The target is the FAD-binding FR-type domain of flavohemoprotein from Bordetella bronchiseptica.

Target sequence: TGWRAFKVVRKTPESAEITSFYLAPADGGATPDYLPGQYVSVRVYVPELGLMQPRQYSLSEAPGMPGQLRISVKREAGSPAGMVSGTLHNRINEGDVLDVSPPQGDFTLD

Starting minibinder sequence: MAGRIKGWSSEQYMRLFRALNEHAMEAIFELSHREFQLVSQMLDESYRLALNPDNEEAFERLADVIEEAEGTLAERVLEKAVDAVEQ

Predicted starting complex, target first:
């Protein structure tokens, strides 16, 4: 597959609704390079649905700390959208592992 | 396409939701950002319809998304999911 395991190395609440997740490869390998505007897909097991659900999050700069990816996740209302963001906010913590795609986006297409 | 799923039961819409999720993940690395947004909207509305098949607003939103997806990979993901439910 194209999915790669990333460990949550830092989880930082930014506001009442937004939390940032800092991710490093769980295999200890190199973190992929990316270009401005790119995003990743993240898939998460949602217990309420009994399945993995994907979401896409823009990559943002980790402040002065190369070697990590950062996504910022807004807590969404309702179902099923709120179930995925809710799982990330409430159940995924530092030390946990997420499946993450390679960086995606049009800037990388030739 | 919207006509094919109009009037489905809660169970049929739940099966649609599950099939959409599966095929979206199979195609996730080929979907453009916009195509994924369309599929995500299809997922949301199909789930709402699974909870309440008489939700006319959810169906209207789903029909609009289906129309917007015409000619895209999002449409193909939906077609596979609908075919799976009709099996």
């Amino acid at each position: 597959t194209g999915w790669r395991a990333f460990k949550v190395v830092r989880k930082t609440p930014e506001s009442a609704e937004i939390t940032s997740f800092y991710l490093a490869p769980a295999d200890g390998g190199a973190t992929p390079d990316y270009l401005p505007g790119q995003y990743v897909s993240v898939r998460v097991y949602v217990p309420e649905l009994g399945l993995m659900q994907p979401r896409q999050y823009s990559l943002s700069e980790a402040p002065g700390m190369p070697g990590q990816l950062r996504i910022s996740v807004k807590r969404e209302a309702g179902s099923p959208a709120g179930m995925v963001s809710g799982t990330l906010h409430n159940r995924i913590n530092e030390g946990d592992v997420l499946d993450v795609s390679p960086p995606q986006g049009d800037f990388t297409l030739d | 396409m919207a006509g094919r799923i109009k009037g489905w039961s809660s169970e049929q819409y739940m099966r649609l939701f599950r099939a959409l999720n599966e095929h979206a993940m199979e195609a996730i690395f080929e979907l453009s950002h916009r195509e994924f947004q369309l599929v995500s909207q299809m997922l949301d509305e199909s789930y709402r319809l699974a909870l309440n098949p008489d939700n006319e607003e959810a169906f209207e939103r789903l029909a609009d998304v289906i129309e917007e997806a015409e000619g895209t990979l999002a449409e193909r993901v939906l077609e596979k999911a609908v075919d799976a439910v009709e099996q």

All structures and outcomes here are computed predictions, not measurements.

The first step puts arginine in place of His33, on the binder's second helix. Scoring against the target places it above the starting design. Histidine lies against target Tyr39, bonds to it through the backbone, and forms a hydrogen bond with target Gln56. Arginine preserves the Tyr39 contacts but bonds to target Ser58 instead, so its longer side chain may reach a better polar partner. Arg33 joins the parent sequence, the best design so far, on which each new mutation is made.

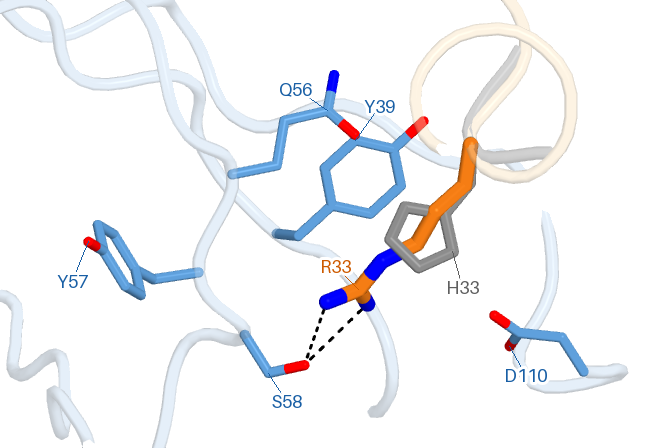
Arginine (orange) in place of His33 (gray), with target residues in blue, including Tyr39, Gln56 and Ser58. Throughout, dashed lines are the polar contacts of just the one model drawn; the discussion ignores those that don't recur across predictions.

With valine in place of Tyr47, on the second helix, the binder is predicted to grip the target worse. The tyrosine spans target Leu49, Ser79, Pro80 and Met83, whereas valine reaches only Pro80. Elsewhere, binder Phe17 gains target Leu51 and Gln53, binder Asp44 forms a salt bridge with target Arg55, and binder Met25 loses target Met52. The additions apparently cannot replace a broad ring over this mostly nonpolar patch, and Tyr47 stays.

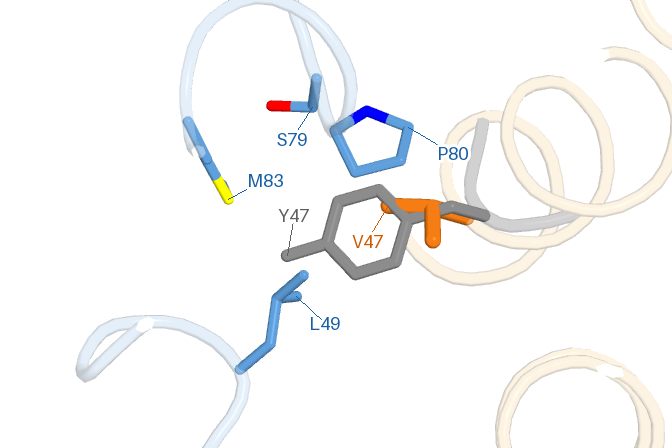
Valine in place of Tyr47, with target Leu49, Ser79, Pro80 and Met83.

Next comes glutamate in place of Phe29, on the first helix, and the predicted outcome is a gain of affinity. Phenylalanine touches target Gly2, Trp3, Ser101 and Pro102. Glutamate retains Gly2 and Pro102 and adds a backbone hydrogen bond to target Gln104. Binder Met25 now meets Trp3 through both packing and a backbone hydrogen bond, although binder Asn21 loses its bond to target Gln53. Removing the ring may let the helix settle more favorably, since no salt bridge points to a role for the charge. Glu29 is carried forward.

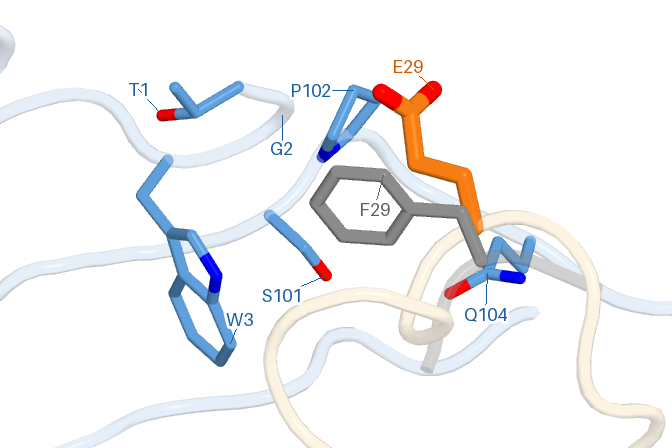
Glutamate in place of Phe29, with target Gly2, Trp3, Ser101, Pro102 and Gln104.

One would expect the variant with tyrosine in place of Ser40, on the second helix, to bind more weakly than the parent sequence. Serine has no lasting contact with the target. Tyrosine rests against target Arg55 and hydrogen bonds to it and to the backbone of target Ala81. These added contacts do not explain the loss, and Ser40 is retained.

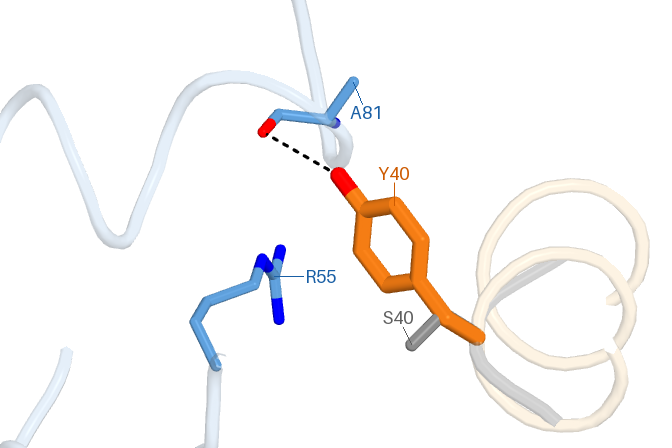
Tyrosine in place of Ser40, with target Arg55 and Ala81.

Following a step that puts proline in place of Leu43, the target is predicted to be bound far worse than by the parent sequence. Leucine only grazes target Gln53, yet the mutant cannot be placed on the target with confidence. Proline lacks the amide hydrogen that a helix uses for its internal bonds, so it probably disrupts the second helix. The mutation is dropped.

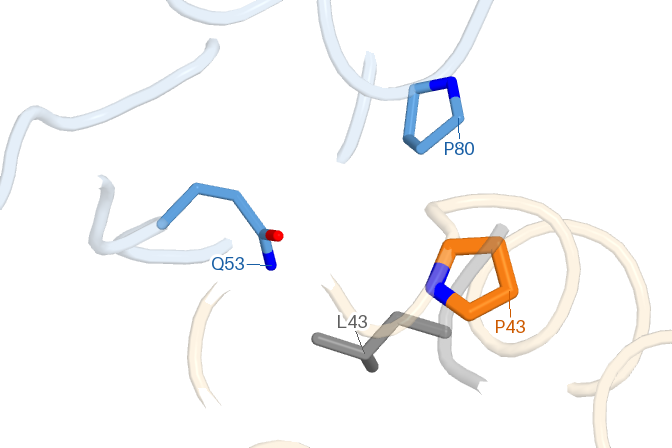
Proline in place of Leu43, with target Gln53 and Pro80.

Scoring of leucine in place of Ile28, on the first helix, places it below the parent sequence. Isoleucine nestles against target Trp3, Ser41 and Ser101, with a backbone hydrogen bond to target Gln104. Leucine keeps all but Ser101, while binder Met25 loses its hold on Trp3 and binder Glu29 leaves target Gly2. These side chains are the same size, so the position of the branch probably matters. Ile28 stays.

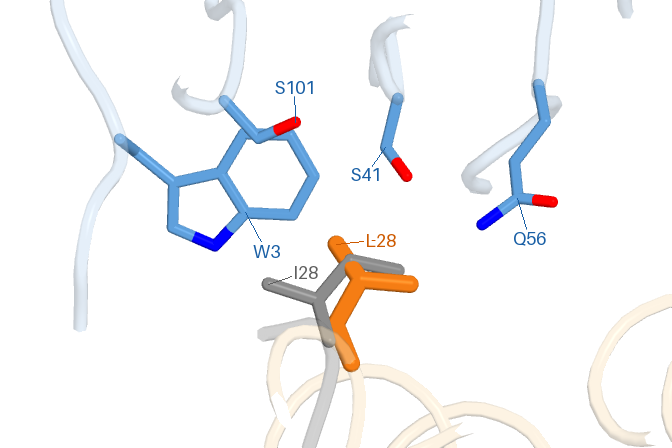
Leucine in place of Ile28, with target Trp3, Ser41, Gln56 and Ser101.

With threonine in place of Phe36, on the second helix, the modelled grip is far worse. The phenyl ring lies along target Pro54, Arg55 and Gln56, but threonine touches only Gln56. Binder Glu29 gains a hydrogen bond to the backbone of target Gly2, and binder Asp44 pairs with Arg55. These polar contacts seem a poor exchange for the surface the ring buries, so Phe36 is kept.

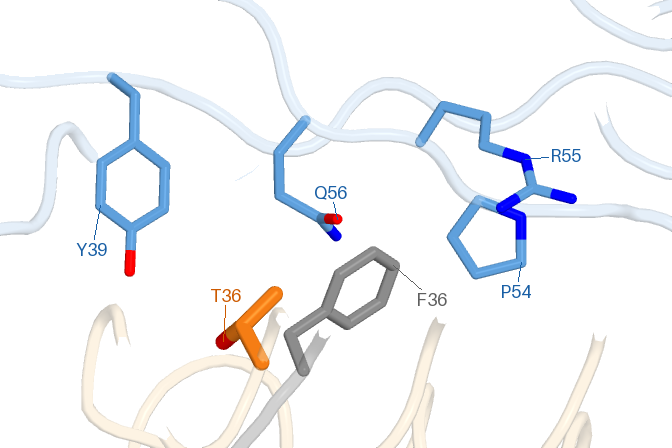
Threonine in place of Phe36, with target Tyr39, Pro54, Arg55 and Gln56.

For tryptophan in place of Arg33, the predicted outcome is a loss of affinity. Tryptophan maintains the packing and backbone bond with target Tyr39 and leans on target Gln56, but the hydrogen bond to target Ser58 disappears. Aromatic bulk appears not to substitute for arginine's far-reaching polar tip, and the parent sequence stands.

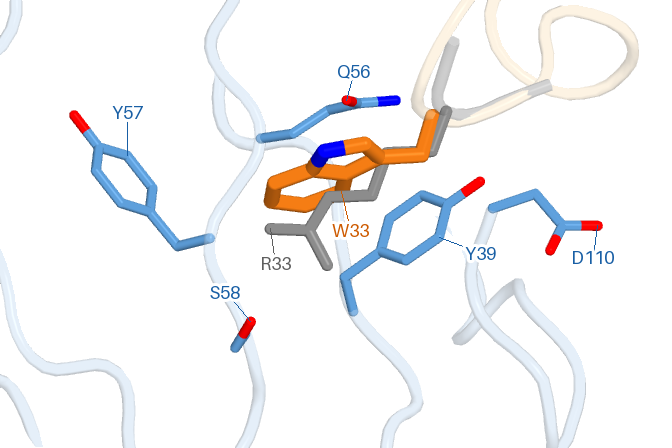
Tryptophan in place of Arg33, with target Tyr39, Gln56 and Ser58.

One would expect valine in place of Ile28 to make the design bind more weakly. Valine branches as isoleucine does, and it preserves the contacts with target Trp3, Ser101 and Gln104. It is a carbon smaller, however, and no longer reaches target Ser41. The loss probably reflects a less completely filled site, and the mutation is set aside.

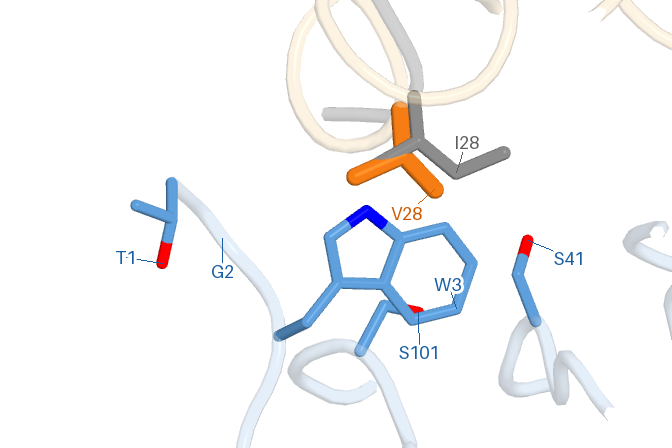
Valine in place of Ile28, with target Trp3, Ser41 and Ser101.

Once asparagine is in place of Phe36, the target is expected to be bound worse than by the parent sequence. Asparagine touches and hydrogen bonds to target Gln56 but gives up the ring's packing against target Pro54 and Arg55. Binder Asp44 again forms a salt bridge with Arg55. The Gln56 bond may explain why the loss is milder than with threonine, but phenylalanine remains.

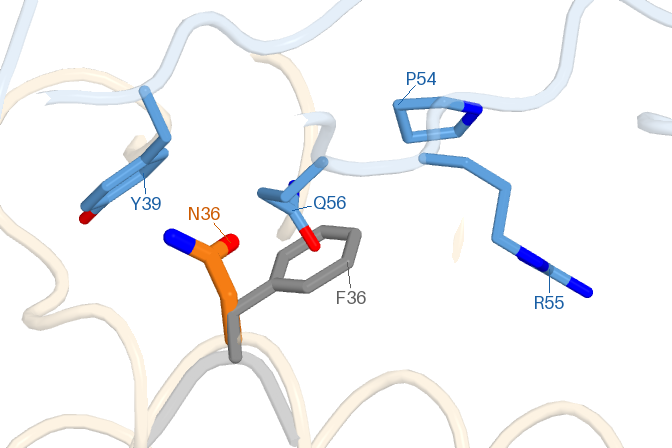
Asparagine in place of Phe36, with target Tyr39, Pro54, Arg55 and Gln56.

Isoleucine in place of Asn21, on the first helix, scores far below the parent sequence. Both residues touch target Gln53, but only asparagine can hydrogen bond through its side chain to the backbone of target Met52, in a strand. Leaving that backbone group without its partner is probably costly, even though binder Met25 gains target Arg43 and binder Asp44 pairs with target Arg55. Asn21 is retained.

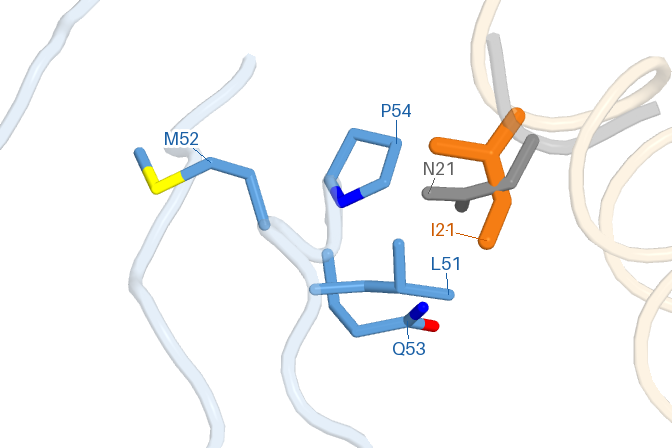
Isoleucine in place of Asn21, with target Leu51, Met52, Gln53 and Pro54.

With proline in place of Arg33, the binder is predicted to hold the target far less well. Proline still touches target Tyr39, but both the backbone bond to that residue and the bond to target Ser58 vanish. This fits its chemistry, as it has neither an amide hydrogen to donate nor a polar side chain. Arg33 stays.

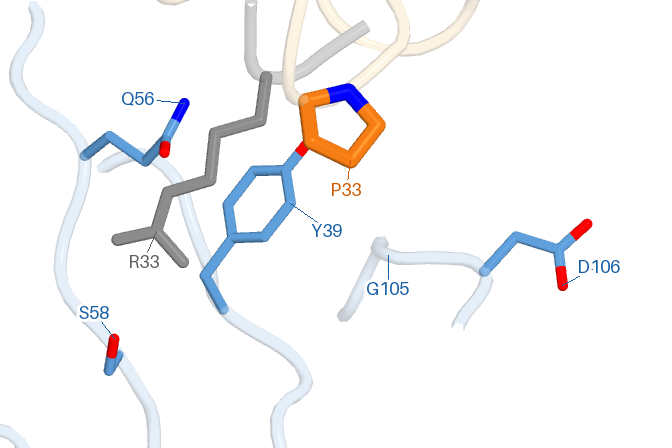
Proline in place of Arg33, with target Tyr39, Gln56 and Ser58.

The next step puts methionine in place of Ile28, and the prediction is a large loss of affinity. Methionine keeps target Trp3, Ser41 and Gln104 but trades target Ser101 for Pro54. Binder Met25 loses its backbone bond to Trp3, and binder Glu29 comes away from target Gly2 and Pro102. The longer, unbranched chain seems to unsettle the neighboring contacts, and it is not adopted.

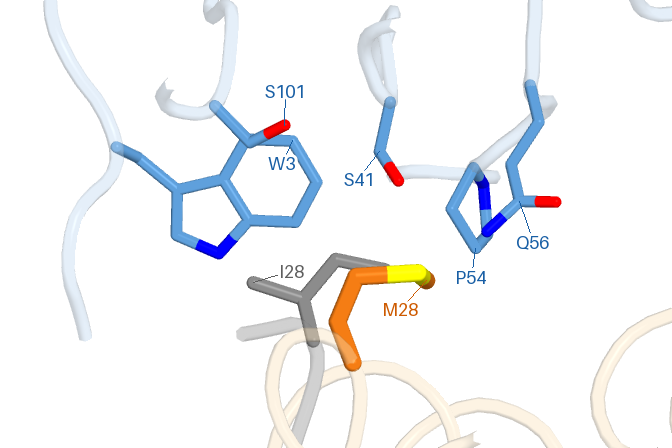
Methionine in place of Ile28, with target Trp3, Ser41, Pro54 and Ser101.

One would expect the variant with asparagine in place of Arg33 to bind far more weakly than the parent sequence. The contacts with target Tyr39 survive, but asparagine is apparently too short to bond to target Ser58, and it does not engage target Gln56 as histidine and tryptophan do. Binder Ile28 gains target Gly2 and binder Asp44 pairs with target Arg55, without making up the difference. Arginine is kept.

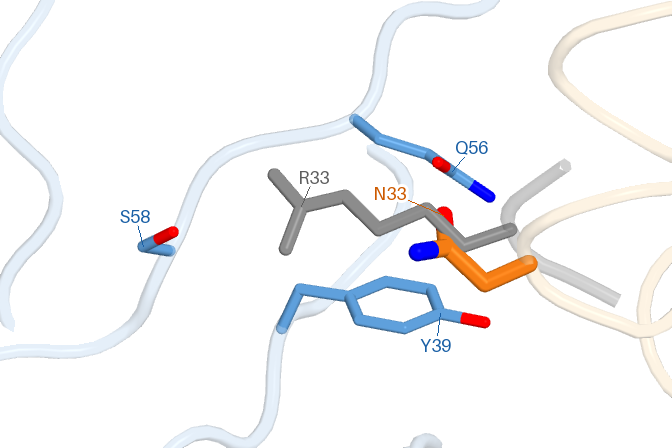
Asparagine in place of Arg33, with target Tyr39, Gln56 and Ser58.

Following the introduction of histidine in place of Phe36, the target is predicted to be bound less well. Histidine sits against target Tyr39 and Gln56 and hydrogen bonds to the latter, but leaves target Pro54 and Arg55. Binder Ile28 picks up Pro54 and binder Asp44 pairs with Arg55, while binder Met25 loses its backbone bond to target Trp3. A smaller, polar ring seems unable to cover the strand as phenylalanine does, so Phe36 stays.

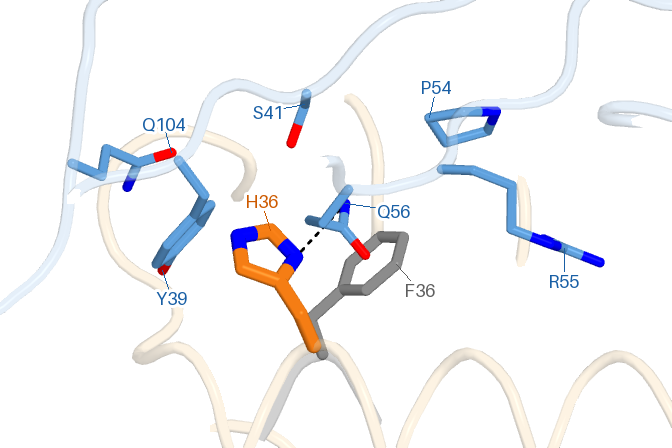
Histidine in place of Phe36, with target Tyr39, Pro54, Arg55 and Gln56.

Scoring of leucine in place of Ser46, on the second helix, places it above the parent sequence. Neither residue makes a persistent target contact, and the only addition is distant, where binder Met25 meets target Arg43. The contacts offer no direct explanation. Leucine favors helices more than serine does and may steady the binder's own fold. Leu46 enters the parent sequence.

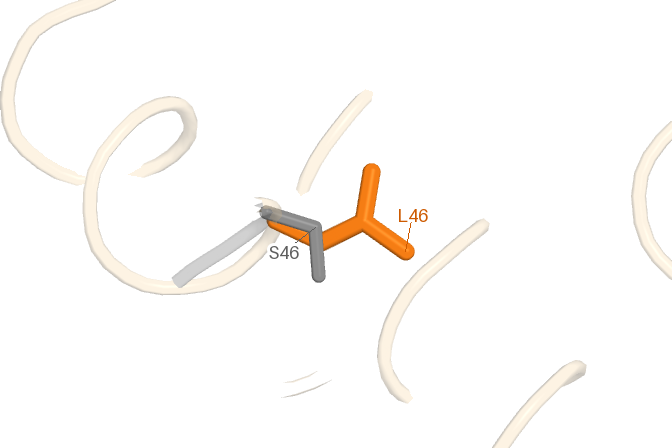
Leucine in place of Ser46, with no target residue near enough to be drawn.

With tyrosine in place of Ser40, now in the presence of Leu46, the binder is predicted to grip the target worse. Unlike serine, tyrosine lies against target Arg55 and bonds to the backbone of target Ala81, though this time it makes no hydrogen bond to Arg55. Again the contacts do not account for the result. Crowding by the large ring is one possibility, and serine remains.

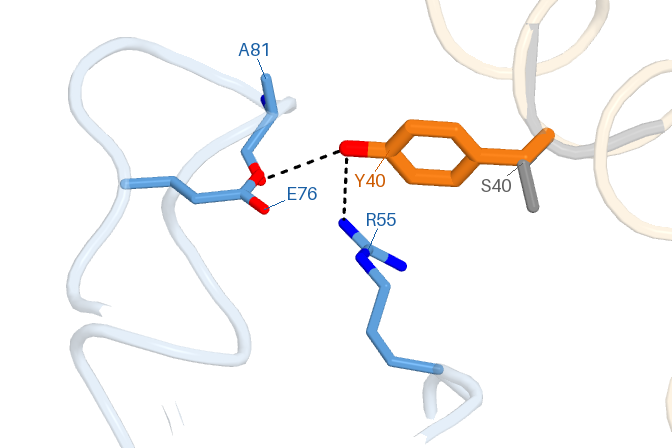
Tyrosine in place of Ser40, with target Arg55, Glu76 and Ala81.

For glutamate in place of Leu43, the predicted outcome is essentially no change in affinity. A glancing contact with target Gln53 becomes a hydrogen bond, while binder Tyr47 loses target Met83. The effects may cancel, or the new bond may offer little over bonding to water. The parent sequence keeps Leu43.

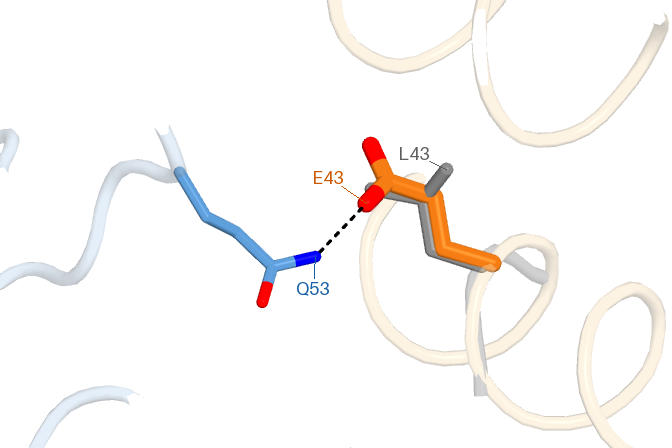
Glutamate in place of Leu43, with target Gln53.

One would expect the variant with lysine in place of Arg48, on the second helix, to bind about as tightly as the parent sequence. Arginine has no stable partner on the target, whereas lysine touches target Pro80. The charge is conserved and the added contact seems to contribute little, so the mutation is not carried forward.

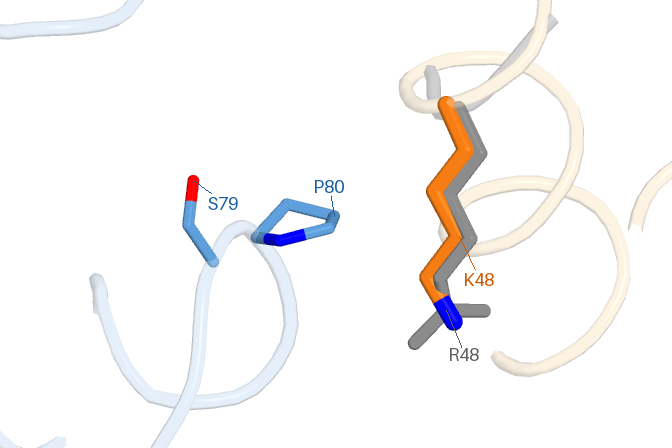
Lysine in place of Arg48, with target Ser79 and Pro80.

The best design overall carries arginine in place of His33, glutamate in place of Phe29 and leucine in place of Ser46. It is predicted to bind far better than the starting design, and its interface is modelled with confidence.

Final sequence: MAGRIKGWSSEQYMRLFRALNEHAMEAIEELSRREFQLVSQMLDELYRLALNPDNEEAFERLADVIEEAEGTLAERVLEKAVDAVEQ

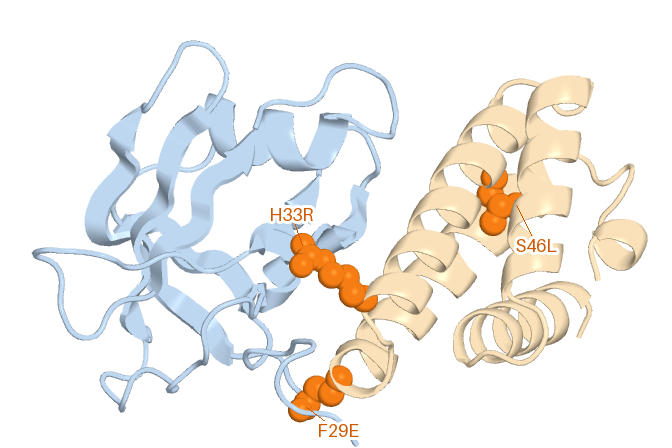
The final complex, with the target in pale blue, the binder in pale orange, and binder Glu29, Arg33 and Leu46 as orange spheres.

On the binder's first helix, the predictions favor a hydrogen-bonding side chain, Asn21, facing the backbone of target Met52, and the particular branched shape of Ile28 against target Trp3, Ser41 and Ser101. They prefer glutamate to phenylalanine at position 29, beside target Gly2 and Pro102. Binder Met25 spreads across target Trp3, Arg43, Met52 and Pro54, while binder Phe17 and Arg18 meet target Leu49 and Leu51, although alternatives at these positions are untested.

On the second helix, they favor the long, polar Arg33 against target Tyr39. Its bond to target Ser58 is not evident in the final model, so that explanation remains tentative. They also favor large aromatic rings, with binder Phe36 over target Pro54, Arg55 and Gln56, and binder Tyr47 over target Leu49, Pro80 and Met83. Leucine is preferred at position 46 despite lacking a target partner, while position 43 tolerates glutamate and position 48 lysine.

The predictions disfavor proline at binder positions 33 and 43, tyrosine at 40, a nonpolar replacement for Asn21, reshaping of Ile28, and smaller residues at 36 or 47. Extra contacts alone are a poor guide: the salt bridge from binder Asp44 to target Arg55 appears repeatedly in variants with weaker predicted binding, and never offsets the loss of a well-fitted side chain.